Client: The target is bacterial elongation factor P: MLNFNEIKLGSIVKFNNEPYVVTFAQHLKMGRGGAILKTKLKNLINGNVLEYSLKGSDKMEEAELKKIKASFLYKEKENYFFMDENNFEQFFLNKNILGDKIKFLKEGIITNILNFEKKPVAIELPPKIELKVISAPPGIKGDTAQGGTKAVTVETGAIINAPLFINNNDIIRVNTETGEYVERV

The starting antibody Fv is: VH: QVQLVQSGAEVKKPGASVKVSCKGSGYPIKYDNLHWVRQAPGQRLEWIGEILPYILDIKYNQKFKGRVTLTVDISASTAYMELSSLRSEDTAVYYCARRFRELGRPKYFIWGQGTLVTVSS VL: DVVMTQSPLSLPVTPGEPASISCRSSQSLLDSEGDNMLNWYLQKPGQSPQLLIYGSSIRNSGVPDRFSGSGSGTDFTLKISRVEAEDVGVYYCMQSLEYPFTFGQGTKVEIK

A model of the two together, with the target as the first chain:
Amino acid sequence: MLNFNEIKLGSIVKFNNEPYVVTFAQHLKMGRGGAILKTKLKNLINGNVLEYSLKGSDKMEEAELKKIKASFLYKEKENYFFMDENNFEQFFLNKNILGDKIKFLKEGIITNILNFEKKPVAIELPPKIELKVISAPPGIKGDTAQGGTKAVTVETGAIINAPLFINNNDIIRVNTETGEYVERV
Amino acid sequence: QVQLVQSGAEVKKPGASVKVSCKGSGYPIKYDNLHWVRQAPGQRLEWIGEILPYILDIKYNQKFKGRVTLTVDISASTAYMELSSLRSEDTAVYYCARRFRELGRPKYFIWGQGTLVTVSS
Amino acid sequence: DVVMTQSPLSLPVTPGEPASISCRSSQSLLDSEGDNMLNWYLQKPGQSPQLLIYGSSIRNSGVPDRFSGSGSGTDFTLKISRVEAEDVGVYYCMQSLEYPFTFGQGTKVEIK
């Protein structure tokens, strides 16, 4: 059970028997009365958002998520195929569960698959990954030459803003949380 | 699209060998858990064996002990089932199949189109 | 080997009527996580088997709602609520808990 003060942005809670993530949390003072915690909860299964407010004595049940370690294999249309690293069985996740994290999925990358009651609801990427640049424009020219960065395409098809010195076939390290260039490897 | 495409029908004499191919298209076959199943005319389906090339794991139904060999050519994206010392009772349609889980659910199979092998003198 | 027994082996039906197929295994098909390792396939004439139901009761994507599976452990049932002409073929149950994996005898569904 999560207390009023333990519920914060990013908390995973069980509400109406389904897992939700707290996407907004604001503490409000009620004049002569107690405090209210206003939240927005996003359903991890269907993506629906609801508003929910708690009084100071209220609690919420924490959702239990199980992690399985899996390697990414390939995609087919909107489905992304993984192999469970414990039993070597394939399964897939739809793009809707993965969101923008698909831009970091290269063959063989190890992820944690977060499951709620045997339903995959999210993945955890490594904090940083190394990606090969497959297309990098010339570093200087045109009407944006003063910017100091350029858009490069990496092996996953993603576009990453990188320093002007980055060339084709360079390996770059990227932060998977921010999507930003970290360094040349 | 992702699919399994098998080699064409074959006619063999008793004592010969047959090698049925199963080409996976649209995906890397090296990660597959590939199974082989056959069906003699008017008979139930019969599991032959499985191969998981990624970890080099192969299992055979003991009924076929010593006569069946499963292999995978990763560069050709093709699995093979070779059955030796053929007998007339080996006349059957031979299927390859991929094994999956969906959303952490129990295992199931998706099948190739089948290959008829006829053994007659 | 786990013996899979289907009943009936032949099932003539009138279109629009229900059909029910039984499958019994010689041992429990529950795995250590409580899932039934039991699948149902339809083999239409001249075709390879196609998946209808897995985990004893879960309908595969694209399978019409008129198909349903039930049962657990050793006793399983496939039901077709309203048989259509396209449903003719041979229905097989299959266990994938114990090696060698095994199939039932098949139930031939045909229009009378």
């Amino acid at each position: 059970m999560l207390n009023f003060n333990e519920i914060k942005l990013g908390s995973i809670v069980k509400f109406n028997n389904e897992p939700y993530v707290v996407t907004f949390a604001q503490h409000l003072k009620m004049g002569r009365g107690g405090a209210i915690l206003k939240t927005k909860l996003k359903n991890l299964i269907n993506g629906n958002v609801l508003e929910y407010s708690l009084k100071g004595s209220d609690k919420m049940e924490e959702a239990e998520l199980k992690k399985i370690k899996a390697s990414f294999l390939y995609k087919e249309k909107e489905n992304y195929f993984f192999m469970d690293e414990n039993n070597f069985e394939q399964f897939f996740l739809n793009k809707n569960i993965l969101g923008d994290k698909i831009k970091f999925l290269k063959e063989g990358i190890i992820t944690n698959i977060l499951n709620f009651e045997k339903k995959p609801v999210a993945i955890e990427l490594p904090p940083k990954i190394e990606l090969k640049v497959i297309s990098a424009p010339p570093g200087i020219k045109g009407d944006t030459a003063q910017g100091g960065t350029k858009a490069v395409t990496v092996e996953t098809g993603a576009i990453i803003n990188a320093p002007l010195f980055i060339n084709n076939n360079d390996i770059i390290r990227v932060n998977t949380e921010t999507g930003e260039y970290v360094e040349r490897v | 699209q992702v699919q399994l495409v098998q080699s064409g029908a074959e006619v063999k004499k008793p004592g010969a060998s047959v090698k049925v191919s199963c080409k996976g298209s649209g995906y890397p076959i090296k990660y597959d858990n590939l199974h082989w199943v056959r069906q003699a005319p008017g008979q139930r389906l019969e599991w032959i064996g499985e191969i998981l090339p990624y970890i080099l794991d192969i299992k055979y139904n003991q009924k076929f002990k010593g006569r069946v060999t499963l292999t995978v050519d990763i560069s050709a994206s093709t699995a093979y089932m070779e059955l030796s010392s053929l007998r007339s009772e080996d006349t059957a349609v031979y299927y390859c199949a991929r094994r999956f889980r969906e959303l952490g659910r129990p295992k199931y199979f998706i099948w190739g189109q089948g290959t008829l092998v006829t053994v007659s003198s | 080997d786990v013996v899979m027994t289907q009943s009936p082996l032949s099932l003539p039906v009138t279109p629009g009527e229900p059909a029910s197929i039984s499958c019994r295994s010689s041992q429990s098909l529950l795995d250590s996580e409580g899932d039934n390792m039991l699948n149902w396939y339809l083999q239409k004439p001249g075709q390879s088997p196609q998946l209808l139901i897995y985990g004893s009761s879960i309908r595969n994507s694209g399978v019409p709602d008129r198909f349903s599976g039930s049962g657990s452990g050793t006793d399983f049932t496939l039901k077709i609520s309203r048989v259509e002409a396209e449903d003719v073929g041979v229905y097989y149950c299959m266990q994938s808990l114990e090696y060698p994996f095994t199939f039932g005898q098949g139930t031939k569904v045909e229009i009378k």

Consultant: All structures and binding outcomes here are computed, with no experiment behind them.

Client: Numbering each chain sequentially, would VH p.Tyr31His be considered affinity-maturing?

Consultant: No, it sharply erodes predicted affinity. In CDR-H1, Tyr31 rests against target Leu73 and Glu107, hydrogen-bonds to Glu107 and makes a backbone hydrogen bond with Gln90. Histidine may be too short to replace it, though this candidate has no reliable pose to inspect.

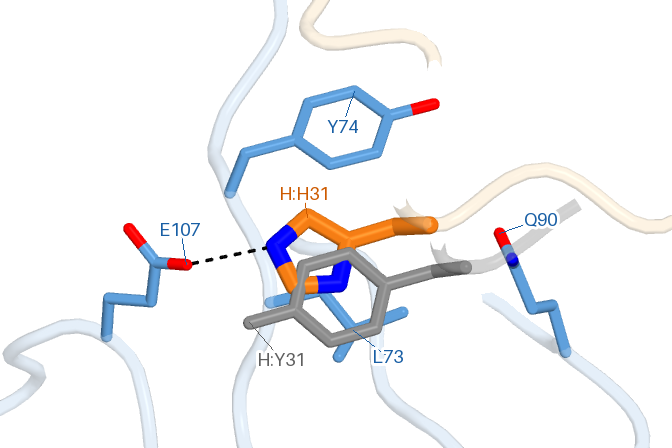
VH p.Tyr31His, old side chain gray and new orange, with target Leu73, Gln90 and Glu107 in blue. Only one of the repeated predictions is pictured each time, with dashes for its possible hydrogen bonds; some don't hold up in repeat predictions, and the text doesn't count them.

Client: How does VH p.Arg101Tyr with VL p.Asp35Leu affect recognition?

Consultant: Predicted recognition suffers. VH Arg101 forms a salt bridge with target Glu89, and VL Asp35 with target Lys118. The new arrangement is uncertain, but both substitutions remove a paired charge, a plausible cost.

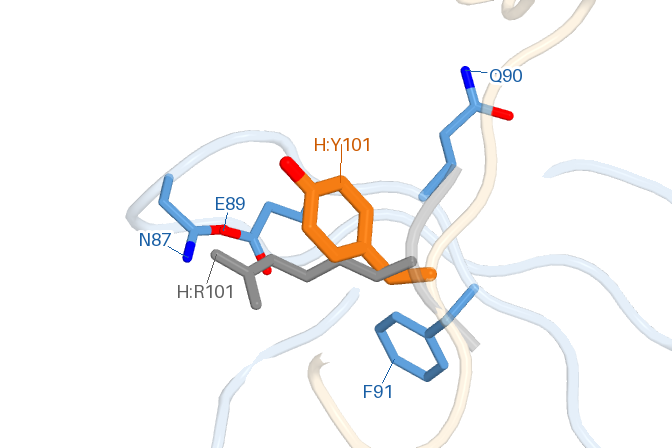
VH p.Arg101Tyr with target Glu89 and Gln90.

Client: Does combining VH p.Pro28Tyr, p.Ile55Trp and p.Arg101Tyr gain or lose affinity?

Consultant: It is predicted to lose a great deal. The original residues touch target Tyr74, Phe88 and Glu89, respectively. Large rings might crowd these sites, but no dependable complex emerges and no substitution can be singled out.

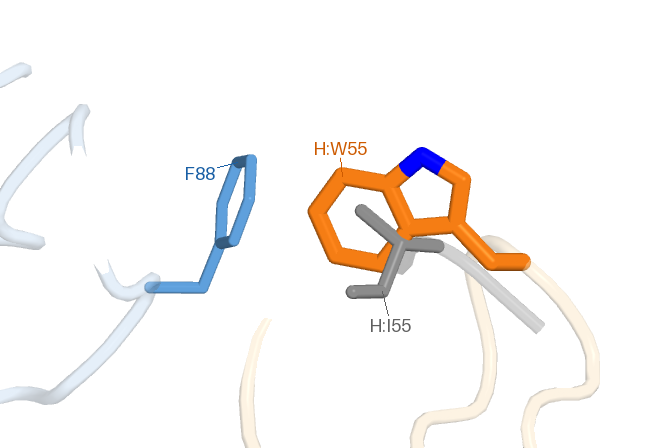
VH p.Ile55Trp, overlaid on the earlier pose, with target Phe88.

Client: Is VH p.Phe100Leu an upgrade?

Consultant: Yes, a predicted upgrade, and it becomes the running best. In CDR-H3, leucine keeps phenylalanine's contacts with target Phe81 and Gln90 and adds Phe92. A flexible aliphatic side chain may fit among these rings more easily.

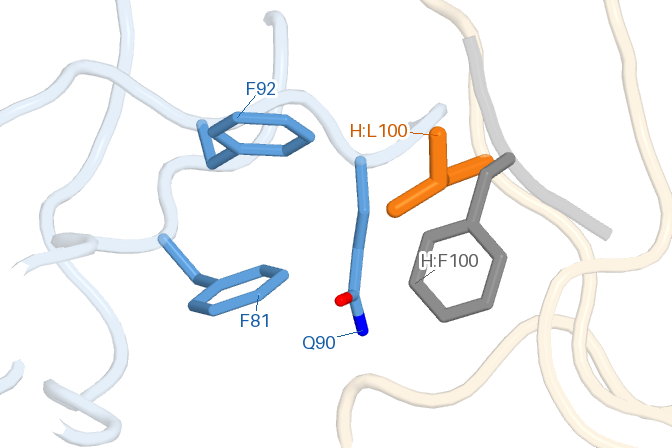
VH p.Phe100Leu with target Phe81, Gln90 and Phe92.

Client: What happens to binding with VH p.Ile55Phe?

Consultant: It is expected to fall steeply. In CDR-H2, Ile55 leans on target Phe88. A ring may be too bulky there, although the candidate cannot be placed with confidence.

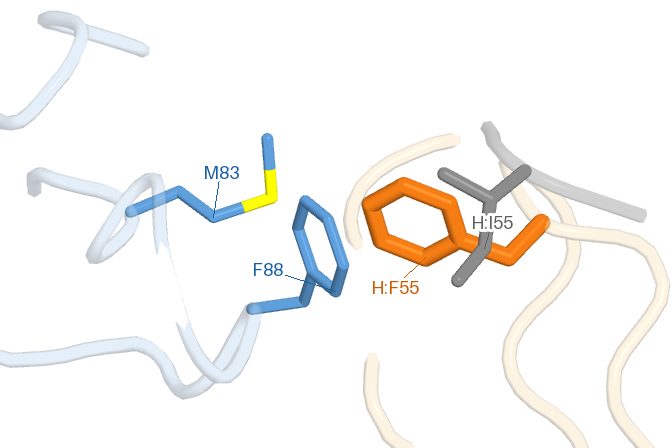
VH p.Ile55Phe with target Met83 and Phe88.

Client: What verdict would you give VH p.Tyr31Ala and p.Leu100Glu with VL p.Glu33Leu?

Consultant: Very unfavourable; predicted binding drops, leaving no trustworthy pose. Alanine removes the ring lying against target Leu73, Met83 and Glu107, glutamate brings charge to the site facing target Phe81 and Phe92, and VL Leu33 cannot keep the salt bridge to target Lys118. Any of these could contribute.

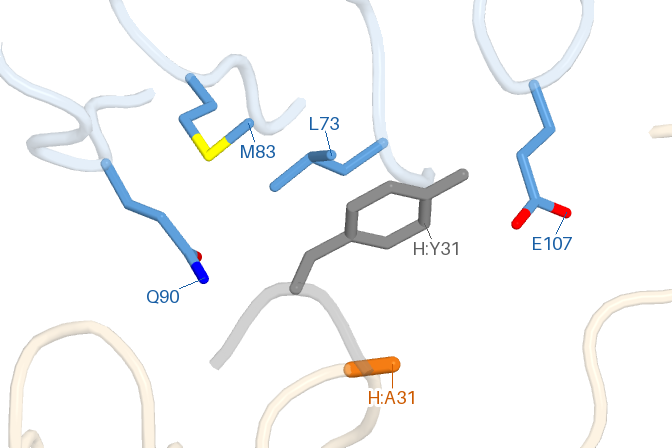
VH p.Tyr31Ala with target Leu73, Met83 and Glu107.

Client: Would VH p.Leu52Phe and p.Ile55Val with VL p.Glu33Asp mature affinity?

Consultant: No, modelled affinity erodes. VH Phe52 packs against target Phe88, which leucine only grazes, while VH Val55 retains its Phe88 contact and VL Asp33 the bridge to target Lys118. VH Leu100 loses target Phe92, but the contacts otherwise offer little explanation.

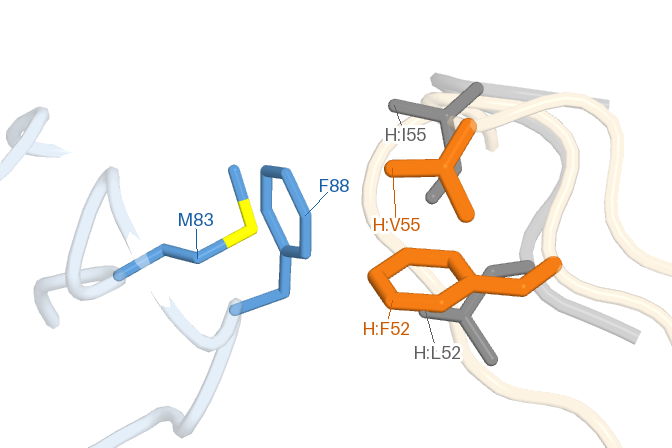
VH p.Leu52Phe and p.Ile55Val with target Met83 and Phe88.

Client: Help me understand the effect of VH p.Leu100Val on recognition.

Consultant: Recognition is predicted to suffer. Valine keeps target Gln90 but loses Phe81 and Phe92, suggesting that it is too short to reach the rings in this pose.

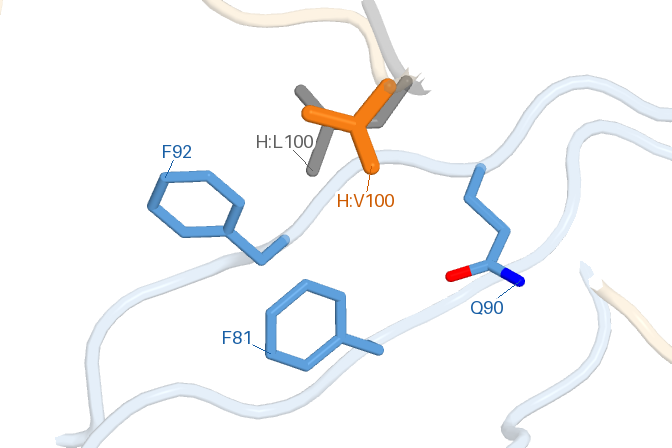
VH p.Leu100Val with target Phe81, Gln90 and Phe92.

Client: Tell me whether VH p.Lys30Arg, p.Tyr31Val and p.Ile55Met together gain or lose affinity.

Consultant: They gain predicted affinity and join VH Leu100 in the running best. VH Arg30 keeps the salt bridge to target Glu107, and VH Met55 stays against target Phe88. VH Val31 retains target Leu73 and Gln90, exchanging Met83 and Glu107 for Tyr74.

The antibody also shifts. VH Arg98 gains a salt bridge to target Glu76, VH Arg101 pairs backbone to backbone with target Phe92, and VH Leu103 reaches target Ile68. These may outweigh the lost links from VH Val2, Arg99 and Leu100 to target Glu76, Glu89 and Gln90, respectively.

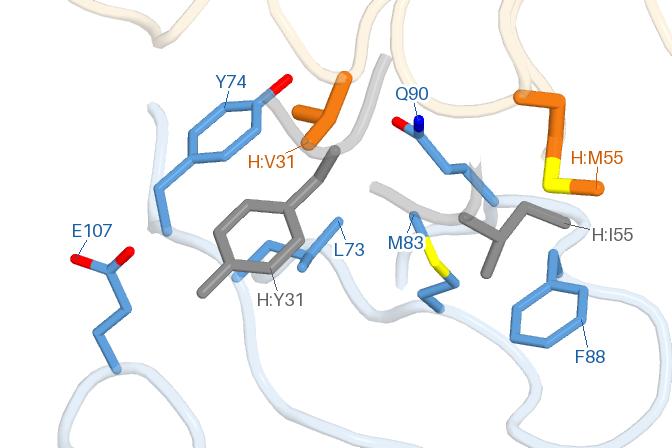
VH p.Tyr31Val and p.Ile55Met with target Leu73, Tyr74, Phe88 and Glu107.

Client: Is a candidate with VH p.Met55Thr, VH p.Phe109Ile and VL p.Glu33Asp an upgrade?

Consultant: No, a large predicted downgrade, with no convincing pose. Shorter side chains could disturb VH Met55's packing against target Phe88 or VL Glu33's backbone hydrogen bond with target Lys118. VH Phe109 has no consistent target contact but might support CDR-H3. The cause remains unresolved.

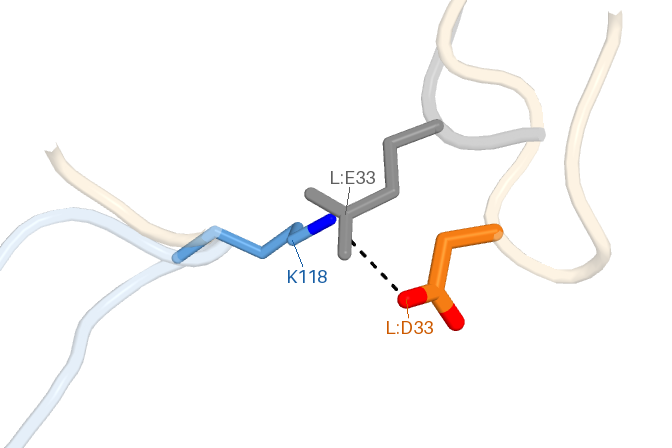
VL p.Glu33Asp with target Lys118.

Client: What happens to binding with VH p.Pro28Ala, p.Tyr54His and p.Arg98His?

Consultant: Computed binding falls sharply. VH Pro28 sits against target Tyr74 and VH Tyr54 against target Met83, while VH Arg98 bonds to target Tyr74 and Glu76. The new geometry is unreliable, but smaller side chains and the loss of arginine's charge could weaken all these contacts.

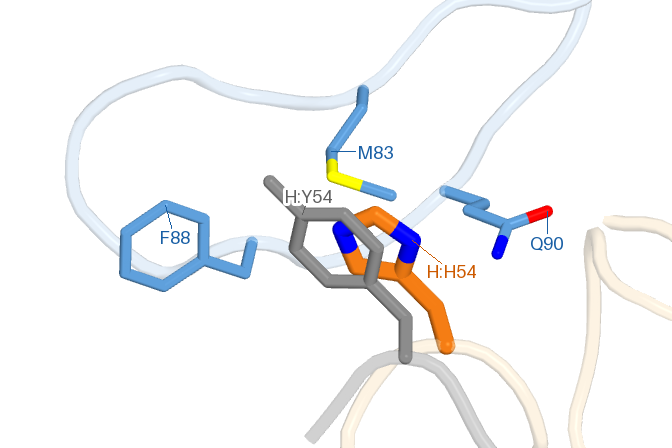
VH p.Tyr54His, overlaid on the earlier pose, with target Met83, Phe88 and Gln90.

Client: What is your verdict on VH p.Val31Tyr with p.Met55Ile?

Consultant: Unfavourable; predicted binding goes down. Tyrosine trades target Tyr74 for Glu107, and isoleucine still meets target Phe88. However, the antibody moves, recovering older contacts while CDR-H3 loses its links to target Glu76, Phe92 and Ile68. VH Arg30 is apparently insufficient to hold those.

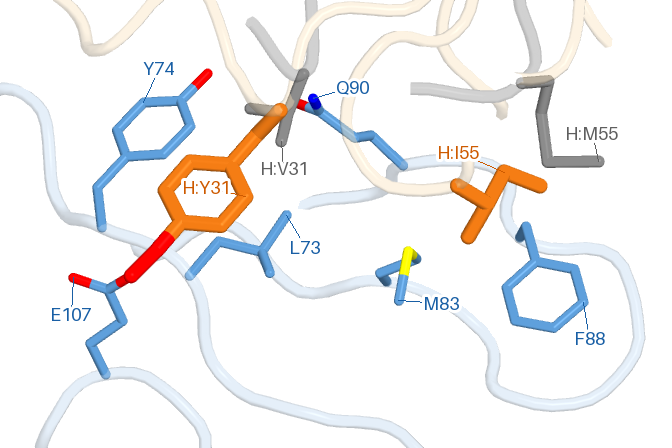
VH p.Val31Tyr and p.Met55Ile with target Tyr74, Phe88 and Glu107.

Client: Would VH p.Val31Tyr with p.Pro53Ile be affinity-maturing?

Consultant: No, predicted affinity erodes severely. Neither residue at VH position 53 steadily touches the target. Tyrosine again engages target Glu107, and the same CDR-H3 links disappear as the pose shifts. Added packing by VH Leu52 and Leu100 seems not to compensate.

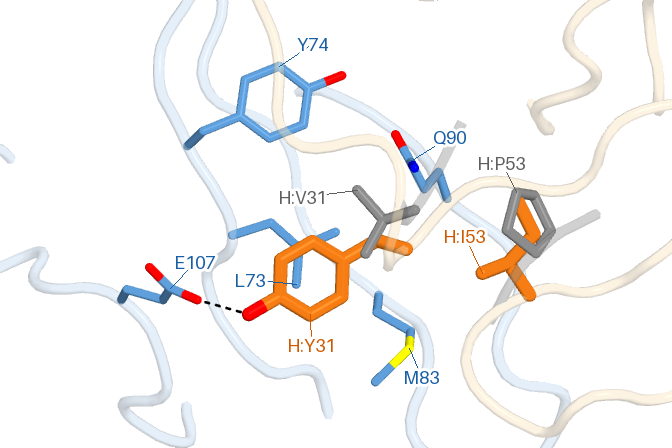
VH p.Val31Tyr and p.Pro53Ile with target Leu73, Tyr74 and Glu107.

Client: I wonder how VH p.Val31Tyr alone affects recognition.

Consultant: Modelled recognition suffers greatly. Tyrosine gains target Met83 and Glu107 but leaves Tyr74, and CDR-H3 again surrenders its links to target Glu76, Phe92 and Ile68. This isolates valine's value in this background: its small size probably permits the favoured pose.

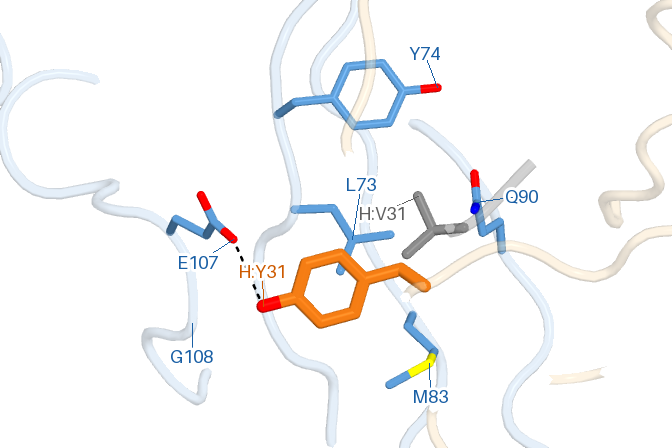
VH p.Val31Tyr with target Tyr74, Met83 and Glu107.

Client: Does VH p.Gly104Leu gain or lose affinity?

Consultant: It loses much of its predicted affinity. In CDR-H3, Gly104 only brushes target Lys118 and Pro120, whereas leucine packs against Asn115 and Lys118. Those contacts do not explain the loss; perhaps the loop needs glycine's backbone freedom.

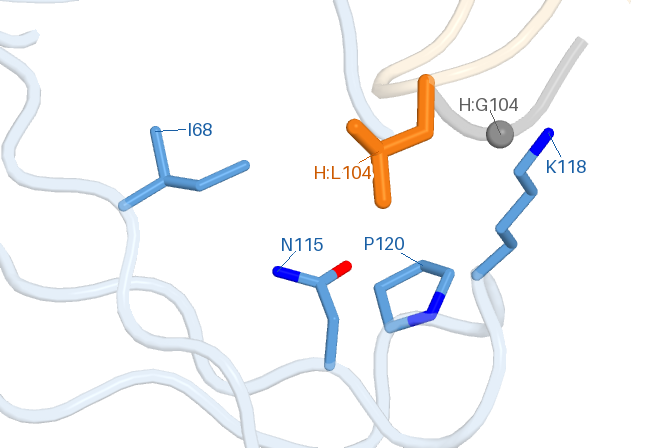
VH p.Gly104Leu with target Asn115, Lys118 and Pro120.

Client: Is VH p.Val31Tyr with VL p.Asn60Phe an upgrade?

Consultant: Yes, a predicted upgrade, and both enter the running best. Tyrosine now keeps valine's contacts with target Leu73, Tyr74 and Gln90 and adds a hydrogen bond to Glu107, although VH Arg101 loses its salt bridge to target Glu89.

Since tyrosine alone fares badly, VL Phe60 in CDR-L2 appears to make the difference. Neither it nor the asparagine has a lasting target contact, so its effect is presumably indirect.

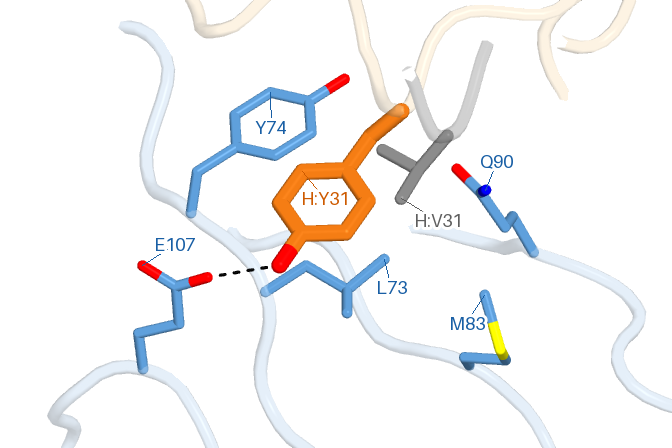
VH p.Val31Tyr with target Leu73, Tyr74, Gln90 and Glu107.

Client: What happens to binding with VH p.Leu100Val and p.Arg101Lys?

Consultant: It is expected to stay put, so the running best stands. Valine keeps target Phe81 and adds Phe92, so its shorter reach seems tolerable in this setting. Lysine preserves the backbone pairing with target Phe92 and adds Phe91. Elsewhere, gains around target Glu76 and Lys77 may offset VH Val2 and Met55 losing their packing.

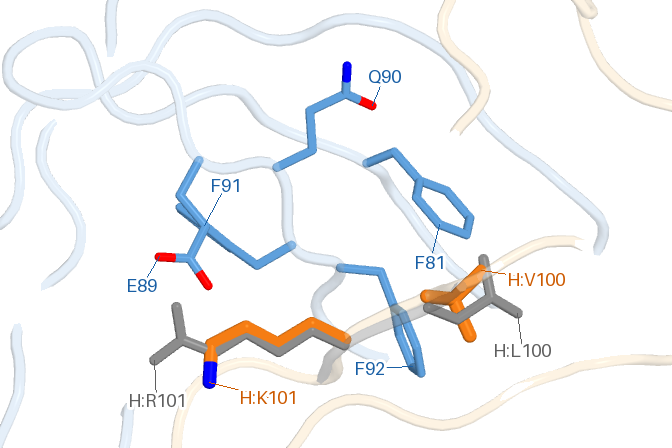
VH p.Leu100Val and p.Arg101Lys with target Phe81, Phe91 and Phe92.

Client: Which candidate is best overall?

Consultant: The one carrying VH p.Lys30Arg, p.Ile55Met and p.Phe100Leu with VL p.Asn60Phe, and tyrosine restored at VH position 31. Its predicted binding is far better than the start's, and its interface is confidently modelled.

Its sequence is: VH: QVQLVQSGAEVKKPGASVKVSCKGSGYPIRYDNLHWVRQAPGQRLEWIGEILPYMLDIKYNQKFKGRVTLTVDISASTAYMELSSLRSEDTAVYYCARRLRELGRPKYFIWGQGTLVTVSS VL: DVVMTQSPLSLPVTPGEPASISCRSSQSLLDSEGDNMLNWYLQKPGQSPQLLIYGSSIRFSGVPDRFSGSGSGTDFTLKISRVEAEDVGVYYCMQSLEYPFTFGQGTKVEIK

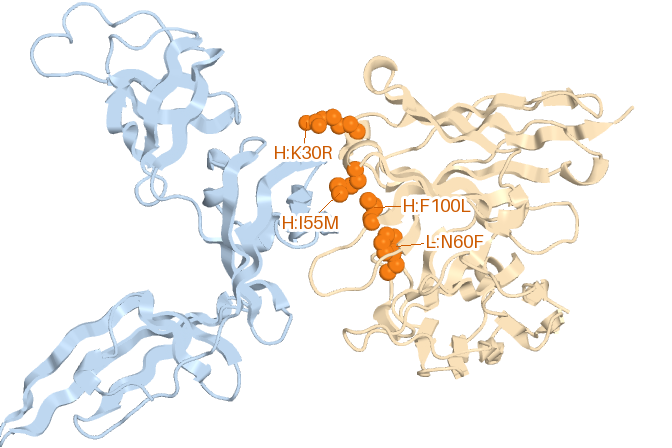
The final complex, target pale blue and binder pale orange, with side chains that differ from the start as orange spheres.

Client: What does this target want from a binder?

Consultant: The predictions favour hydrophobic packing across its strands, supported by positive charges facing its glutamates. VH Arg30, Arg98 and Lys107 pair with target Glu107, Glu76 and Glu89, respectively. VH Tyr27, Pro28 and Tyr31 gather on target Tyr74, while VH Tyr54 and Met55 cover target Met83 and Phe88.

In CDR-H3, they favour Leu100 against target Phe81, and backbone pairing from VH positions 101 and 103 to target Phe92. VH Leu103 nestles among target Ile68, Phe91, Leu93, Ile113 and Pro120. VH position 31 depends on context: in this pose, valine is preferred to tyrosine when VL position 60 is asparagine, but tyrosine does well alongside VL Phe60.

In VH, the predictions discourage histidine at 31, aromatics at 55 and leucine at 104. Combinations that strip paired charges also fare poorly, as do added local contacts that come at the expense of CDR-H3's hold on the target strands.